# Design review: a minibinder against an Actinomycetes alpha/beta hydrolase

The starting design was an 80-residue minibinder that laid a helix and a strand against an alpha/beta hydrolase from Actinomycetes.

Target sequence: MKLDDTAPAVLALHTAAPTADWPAPSIDEVTLRKVTFAEDTDLASRVTVAARAIDEFGSPMHVLASGDDGAVAIRLAVTHPELVKSLVLADATSHTALGDVTADLTAVTVPALVVCAAPELNSDLTASQELAGQISNGVFVVMDRVERPAHRARPDSFNAWSDSFISIVEGLRGLA

Starting binder sequence: SSDEAAEEVLKYLEDLLEKSKEKYKEKIQLHIEMVKRAMDIGSFRLKLSEIVGNLKVTITLEKDEEGKITAEIEEEKLEN

Structure prediction before any mutation:
Amino acid sequence: MKLDDTAPAVLALHTAAPTADWPAPSIDEVTLRKVTFAEDTDLASRVTVAARAIDEFGSPMHVLASGDDGAVAIRLAVTHPELVKSLVLADATSHTALGDVTADLTAVTVPALVVCAAPELNSDLTASQELAGQISNGVFVVMDRVERPAHRARPDSFNAWSDSFISIVEGLRGLA
Amino acid sequence: SSDEAAEEVLKYLEDLLEKSKEKYKEKIQLHIEMVKRAMDIGSFRLKLSEIVGNLKVTITLEKDEEGKITAEIEEEKLEN
């Protein structure tokens, strides 16, 4: 048994494609696990794979997802709320190629951080802002003059938000 | 000046926290802590959204590259 098992545990979801890798968070403060989806797998099977990964890890995790994989994270939080501590979503919308999870948003009971890159002043952020706004405990952050996806284009800035959010959620759960 | 906007948002959230039912307090506290952490970040646009009973609250807090902070608090009563 290791005395350092109290570090926050994070599951990063990604699709095997150019959007794949997550930059390491401030690694010393987080235990990171990754799940890679093949491009031709559907929403339900991705949720099953992610839930199994958390079950095998053995404790609830914060879930990171970008783009269309945000729908997986959202559905996972709704159908397996006991496995998910929070959501961290990069450039996510609720209408995706994997499916439409708009109806799920009000059923998300965990905190959610949505970070969106705005490459130009007139970037359209409406869909991501609506996603965050429909989650009852949602936080929406815009990274101006950043190419999408935010977490790869400006990893240090993205991690500043995500690490702070995860730390706050961990602190609040400890008080409960 | 700039600190006034952030202080106004925090005061609003702290009052909301005090008046809200226990089941909403944890999420309001999350938003309080996010506002506090945002002050240490450079420029940003932050939008906080929460539903407390029949009240939908949207808070927009922005910090420009010169460090100027502005805030907007919107309330919407949800009927039915």

The binder's first strand paired with the target's Gly138–Val142 segment through backbone hydrogen bonds from Arg45, Lys47 and Ser49. Alongside it, the second helix set Leu30, Met34 and Ala38 on a hydrophobic surface that included target Trp161, Phe165 and Ile168.

All structures and outcomes here were predicted rather than measured, and real binding may differ. Each mutant was built on and compared with the reference, meaning the best design up to that point.

## 1. Lys27Asn

Binder Lys27, in the second helix, rested against target Asn137. With asparagine there, the mutant scored level with the reference and was not kept. Asn27 added a hydrogen bond to Asn137, apparently worth little on balance.

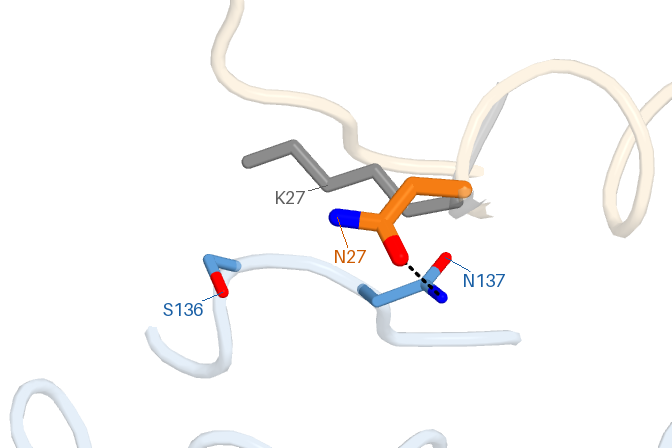
Lys27Asn near target Ser136 and Asn137, with the old side chain gray, the new one orange and target residues blue. The close-ups each come from a single predicted structure, whose polar contacts are dashed; some don't hold up in repeat predictions, and the text doesn't count them.

## 2. Lys27Thr and Leu46Met

Lys27, against target Asn137, was changed along with Leu46, a first-strand residue that only grazed target Val139–Val141 and Trp161. The pair was computed to be favorable and became the reference. Thr27 hydrogen-bonded to Asn137, although binder His31 stopped doing so, and Met46 settled against Val141 and Trp161. Methionine's longer reach may have helped, but neither mutation was tested alone.

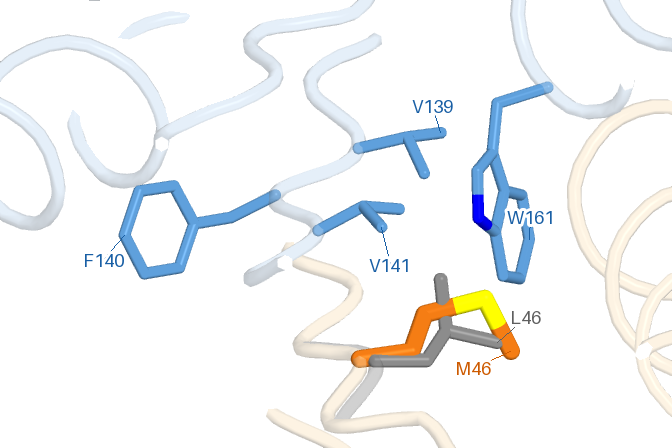
Leu46Met with target Val139, Phe140, Val141 and Trp161.

## 3. Glu26Met and Arg45Ile

In the binder's helix, Glu26 brushed target Leu172; in its strand, Arg45 paired with target Val142 and formed a salt bridge to Asp144. The mutant scored below the reference and was dropped. Met26 leaned on Leu172 and Ile45 held the Val142 contacts, but losing the salt bridge may have outweighed the added packing.

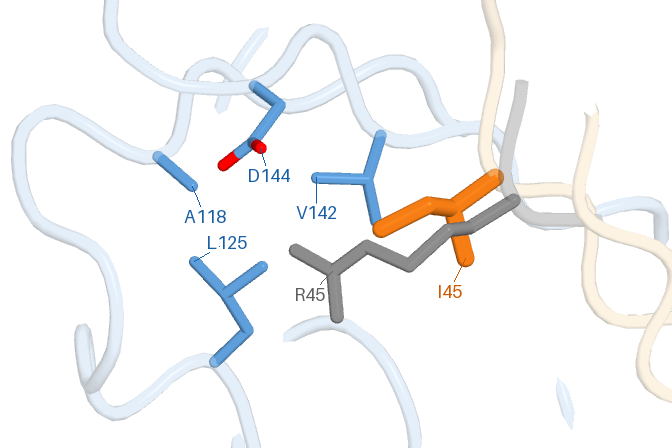
Arg45Ile beside target Val142 and Asp144.

## 4. Gln29Lys and Leu30Tyr

These helix neighbors lay on nonpolar target residues, Gln29 on Leu172 and Leu30 on Pro111 and Phe165. Replacing both was predicted to destabilize the complex greatly. Lys29 still met Leu172, but Tyr30 lost Phe165, and binder His31 lost a hydrogen bond to the backbone of target Gly138. Tyrosine was perhaps too bulky or polar for leucine's niche.

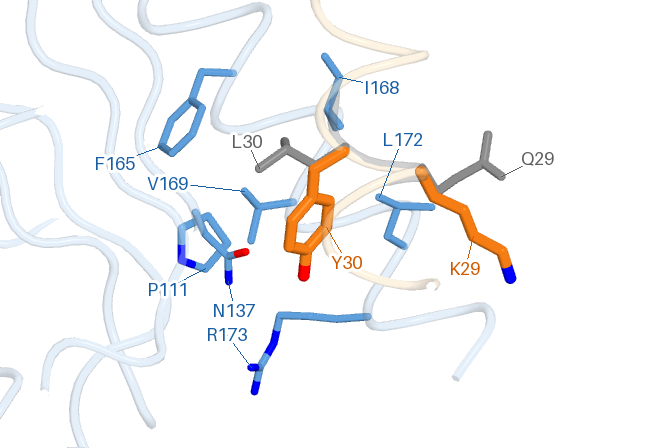
Leu30Tyr and Gln29Lys near target Pro111, Phe165 and Leu172.

## 5. Lys47Phe

Strand residue Lys47 lay along target Gln129 and Phe140, sharing a backbone hydrogen bond with the latter. Phenylalanine left predicted affinity about unchanged, and the reference stood. Phe47 preserved the Phe140 contacts and exchanged Gln129 for Val142, seemingly an even trade.

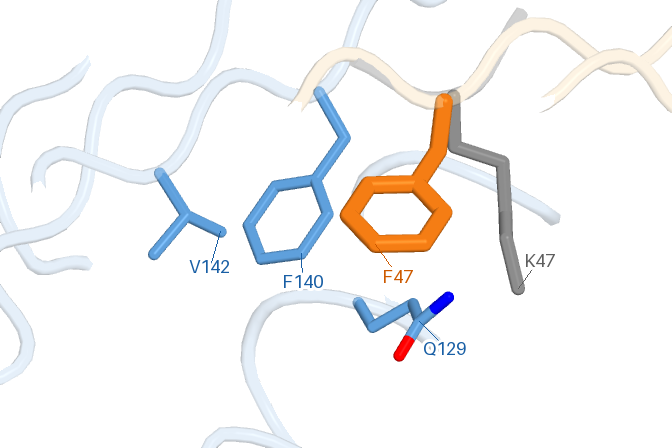
Lys47Phe among target Gln129, Phe140 and Val142.

## 6. Arg45Glu and Ser49Arg

Arg45 bridged to target Asp144, while Ser49, farther along the strand, now only skimmed target Gly133, Ser136 and Gly138. The double mutation was computed to be strongly unfavorable. Arg49 reached Gly133, and Glu45 stayed paired with target Val142 but put a negative charge near Asp144. Turning attraction into repulsion was a likely cause, though Arg49 may have contributed.

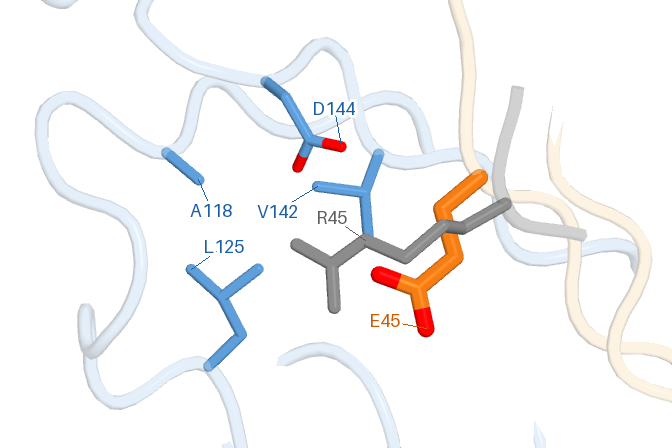
Arg45Glu beside target Val142 and Asp144.

## 7. Met46Glu

Met46 extended from the binder's strand onto target Val141 and Trp161. Glutamate there was expected to reduce affinity sharply, and the binder could no longer be placed reliably. Burying a carboxylate among hydrophobic side chains was probably too costly.

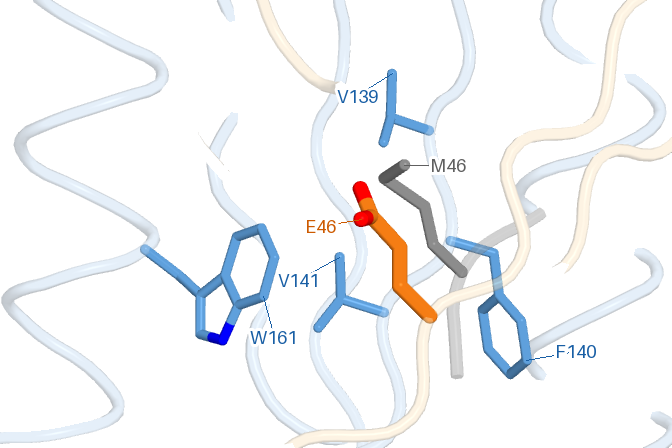
Met46Glu with target Val139, Phe140, Val141 and Trp161.

## 8. Ala38Pro, Ile51Val, Lys56Leu and Glu65Gln

Helix residue Ala38 sat on target Trp161, and loop residue Glu65 formed a salt bridge with target Arg145. In the binder's strands, Ile51 had no lasting contact and Lys56 grazed target Gly133. The mutant scored far below the reference. Pro38, Val51 and Leu56 made no consistent contact, while Gln65 touched and hydrogen-bonded to Arg145. Proline may have distorted the helix, but its effect could not be separated from the other changes.

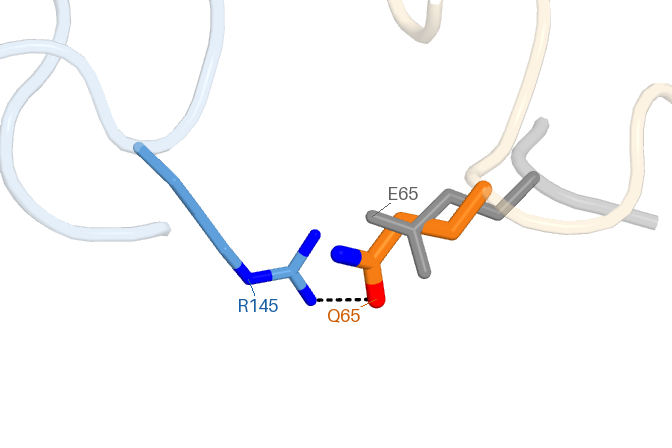
Glu65Gln next to target Arg145.

## 9. Thr27Ile, Glu33Gln, Ala38Gln and Glu50Ile

Along the helix, Thr27 hydrogen-bonded to target Asn137, Glu33 met Ile168 and Ala38 met Trp161; strand residue Glu50 skimmed target Ser136. Together the mutations were predicted to destabilize the complex severely. Each new residue kept its neighbor, but Ile27 lacked the hydrogen bond. Elsewhere, the binder gained bonds to Ser136 and Asn137 while losing packing against target Val141, Ala160 and Ser164. The larger Gln38 may have nudged the binder out of position.

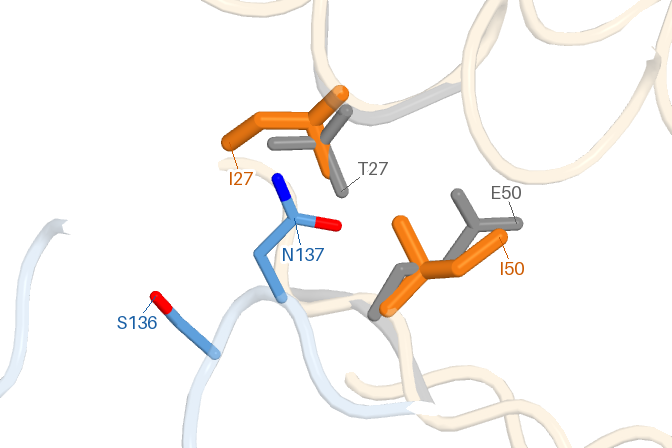
Thr27Ile and Glu50Ile near target Ser136 and Asn137.

## 10. Arg37Met, Phe44Val, Met46Trp and Lys56Ser

Helix residue Arg37 lay against target Ser164 and Ile168. From the strands, Phe44 and Met46 flanked target Trp161, and Lys56 brushed Gly133. This combination was computed to be highly unfavorable and gave no dependable binding geometry. Shrinking one neighbor of Trp161 while enlarging another plausibly spoiled the fit, but there were no contacts to confirm it.

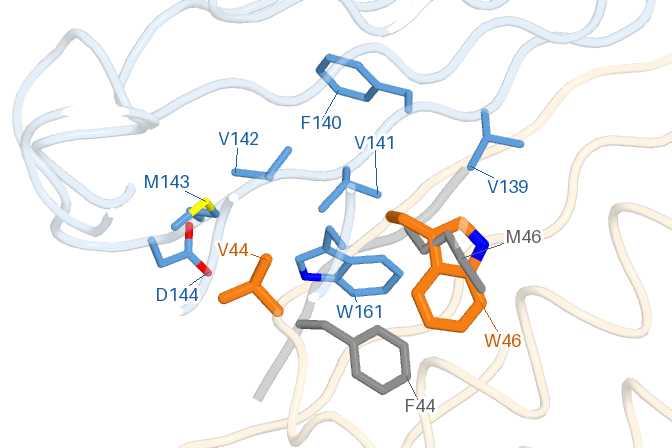
Met46Trp and Phe44Val with target Val139–Asp144 and Trp161.

## 11. Ala38Tyr and Lys47Arg

Binder Ala38 faced target Trp161, and Lys47 ran beside target Gln129 and Phe140. The mutant was expected to reduce affinity substantially. Both replacements retained those contacts, yet binder Arg37 left target Ile168 and His31 lost its bond to target Gly138. Since arginine closely mimicked lysine, crowding by Tyr38 seemed the likelier explanation.

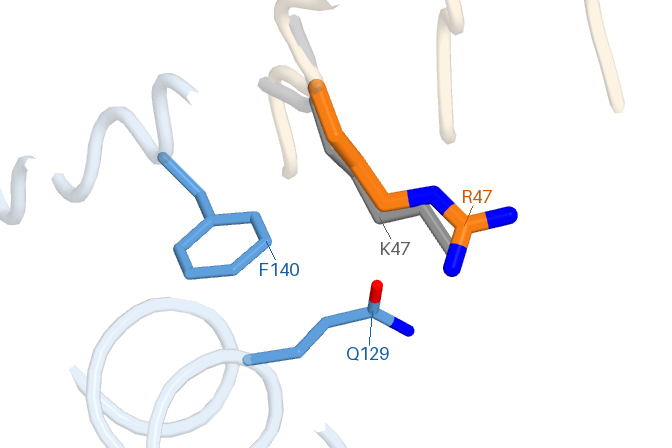
Lys47Arg beside target Gln129 and Phe140.

## 12. Ser49Phe

Strand residue Ser49 made only glancing contact with target Gly133, Ser136 and Gly138. Phenylalanine was predicted to stabilize the complex, and this mutant became the reference. Phe49 covered target Ala132, Gly133 and Gly138 and formed a backbone hydrogen bond with Gly138. Binder Ile51 now paired with Ser136, and His31 switched its bond from Gly138 to Asn137. The small target residues probably left a shelf for the ring, which in turn steadied the strand pairing.

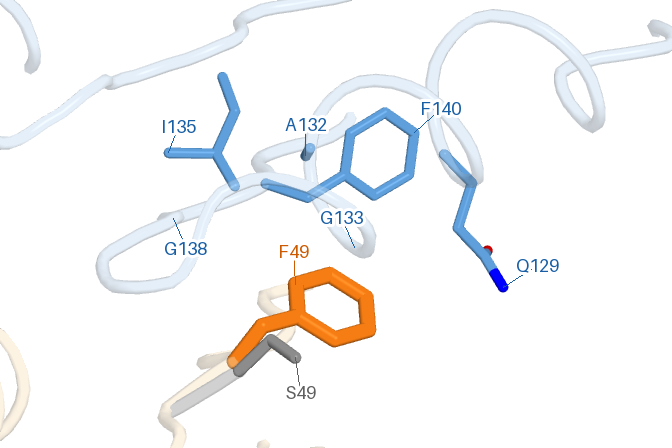
Ser49Phe with target Ala132, Gly133 and Gly138.

## 13. His31Asn, Ile41Phe, Met46Leu and Lys47Thr

Helix residue His31 hydrogen-bonded to target Asn137, and loop residue Ile41 touched Trp161. On the strand, Met46 contacted target Val139, Val141 and Trp161, while Lys47 met Gln129 and Phe140. The mutant scored above the reference and replaced it. Phe41 spanned target Ala160 and Trp161, and binder Arg37 gained a hydrogen bond to Ser164. Thr47 retained Phe140, whereas Asn31 and Leu46 made only faint contact. Broader coverage by Phe41 may have offset those losses, though no mutant isolated it.

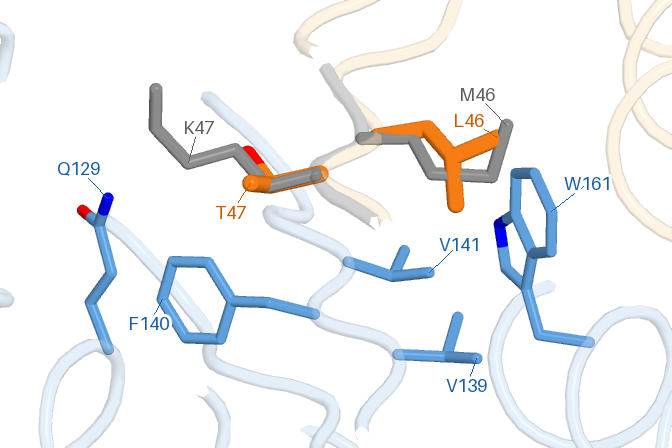
Lys47Thr and Met46Leu with target Gln129, Val139–Val141 and Trp161.

## 14. Thr47Gln

Binder Thr47 rested on target Phe140 and paired with its backbone. Glutamine was computed to be roughly neutral and was not adopted. Gln47 kept the backbone bond and gave up the packing for a hydrogen bond to target Gln129, suggesting that the backbone mattered more here than the side chain.

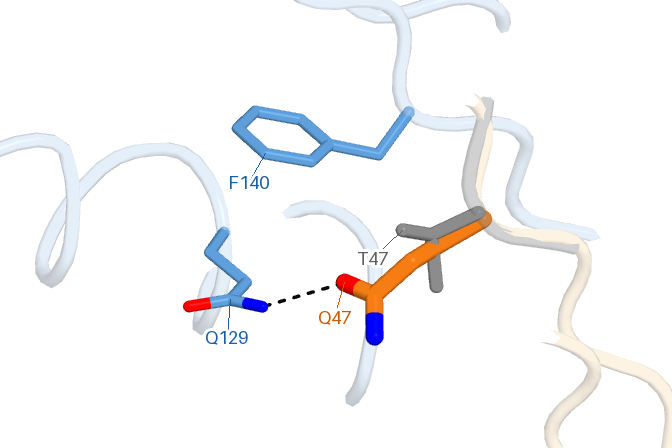
Thr47Gln beside target Gln129 and Phe140.

## 15. Arg45Pro

Binder Arg45 still paired with target Val142 and bridged to Asp144. The proline mutant scored far below the reference. Pro45 maintained the Val142 contacts, but the salt bridge disappeared. Binder Phe44 also left target Trp161, which Ser43 now touched, and Met34 left target Ile168. Both the missing charge and proline's constrained backbone may have been responsible.

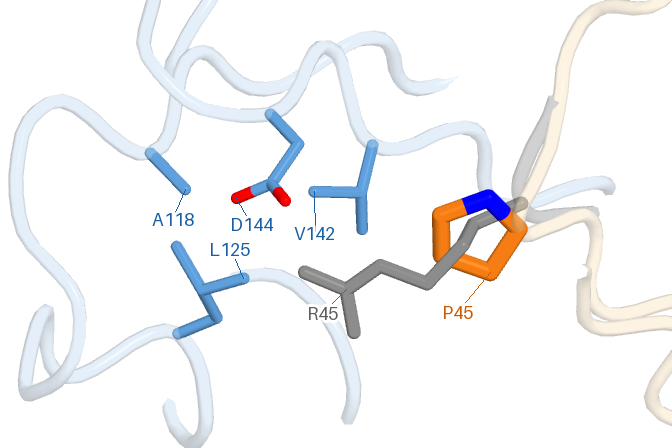
Arg45Pro beside target Val142 and Asp144.

## The resulting design and the target's preferences

Mutant 13 was the best overall, scoring far above the start with a confidently predicted interface. It carried Lys27Thr, His31Asn, Ile41Phe, Lys47Thr and Ser49Phe, with position 46 back at leucine.

Final binder sequence: SSDEAAEEVLKYLEDLLEKSKEKYKETIQLNIEMVKRAMDFGSFRLTLFEIVGNLKVTITLEKDEEGKITAEIEEEKLEN

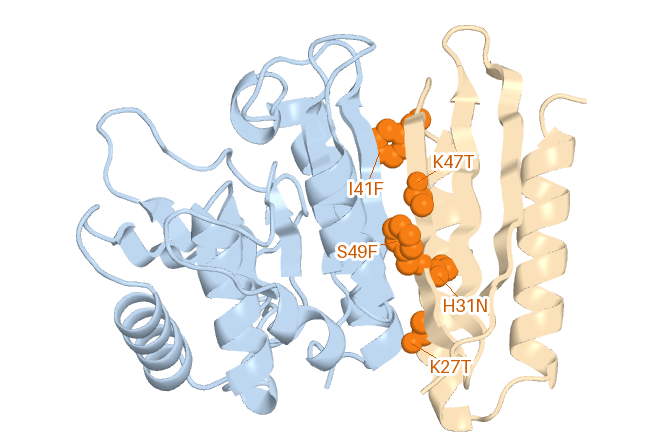
The final complex, with the target pale blue, the binder pale orange and side chains that differ from the start as orange spheres.

The predictions favored a binder strand whose positions 45, 47, 49 and 51 paired with the target backbone from Val142 to Ser136. The clearest side-chain gain was an aromatic ring at 49, over target Ala132 and Gly133. Arginine was preferred at 45, opposite Asp144, and leucine or methionine suited 46. Position 47 tolerated charged, polar and aromatic residues.

The favored designs also surrounded target Trp161 with Met34, a small Ala38, Phe41 and Phe44, and set Leu30 against target Pro111 and Phe165. Polar Thr27 and Arg37 met target Asn137 and Ser164. These preferences were less certain, resting on contacts and combined mutations.

Single mutants argued against glutamate at 46 and proline at 45. More tentatively, the predictions disfavored an acidic residue at 45, tyrosine at 30, and proline or bulky side chains at 38.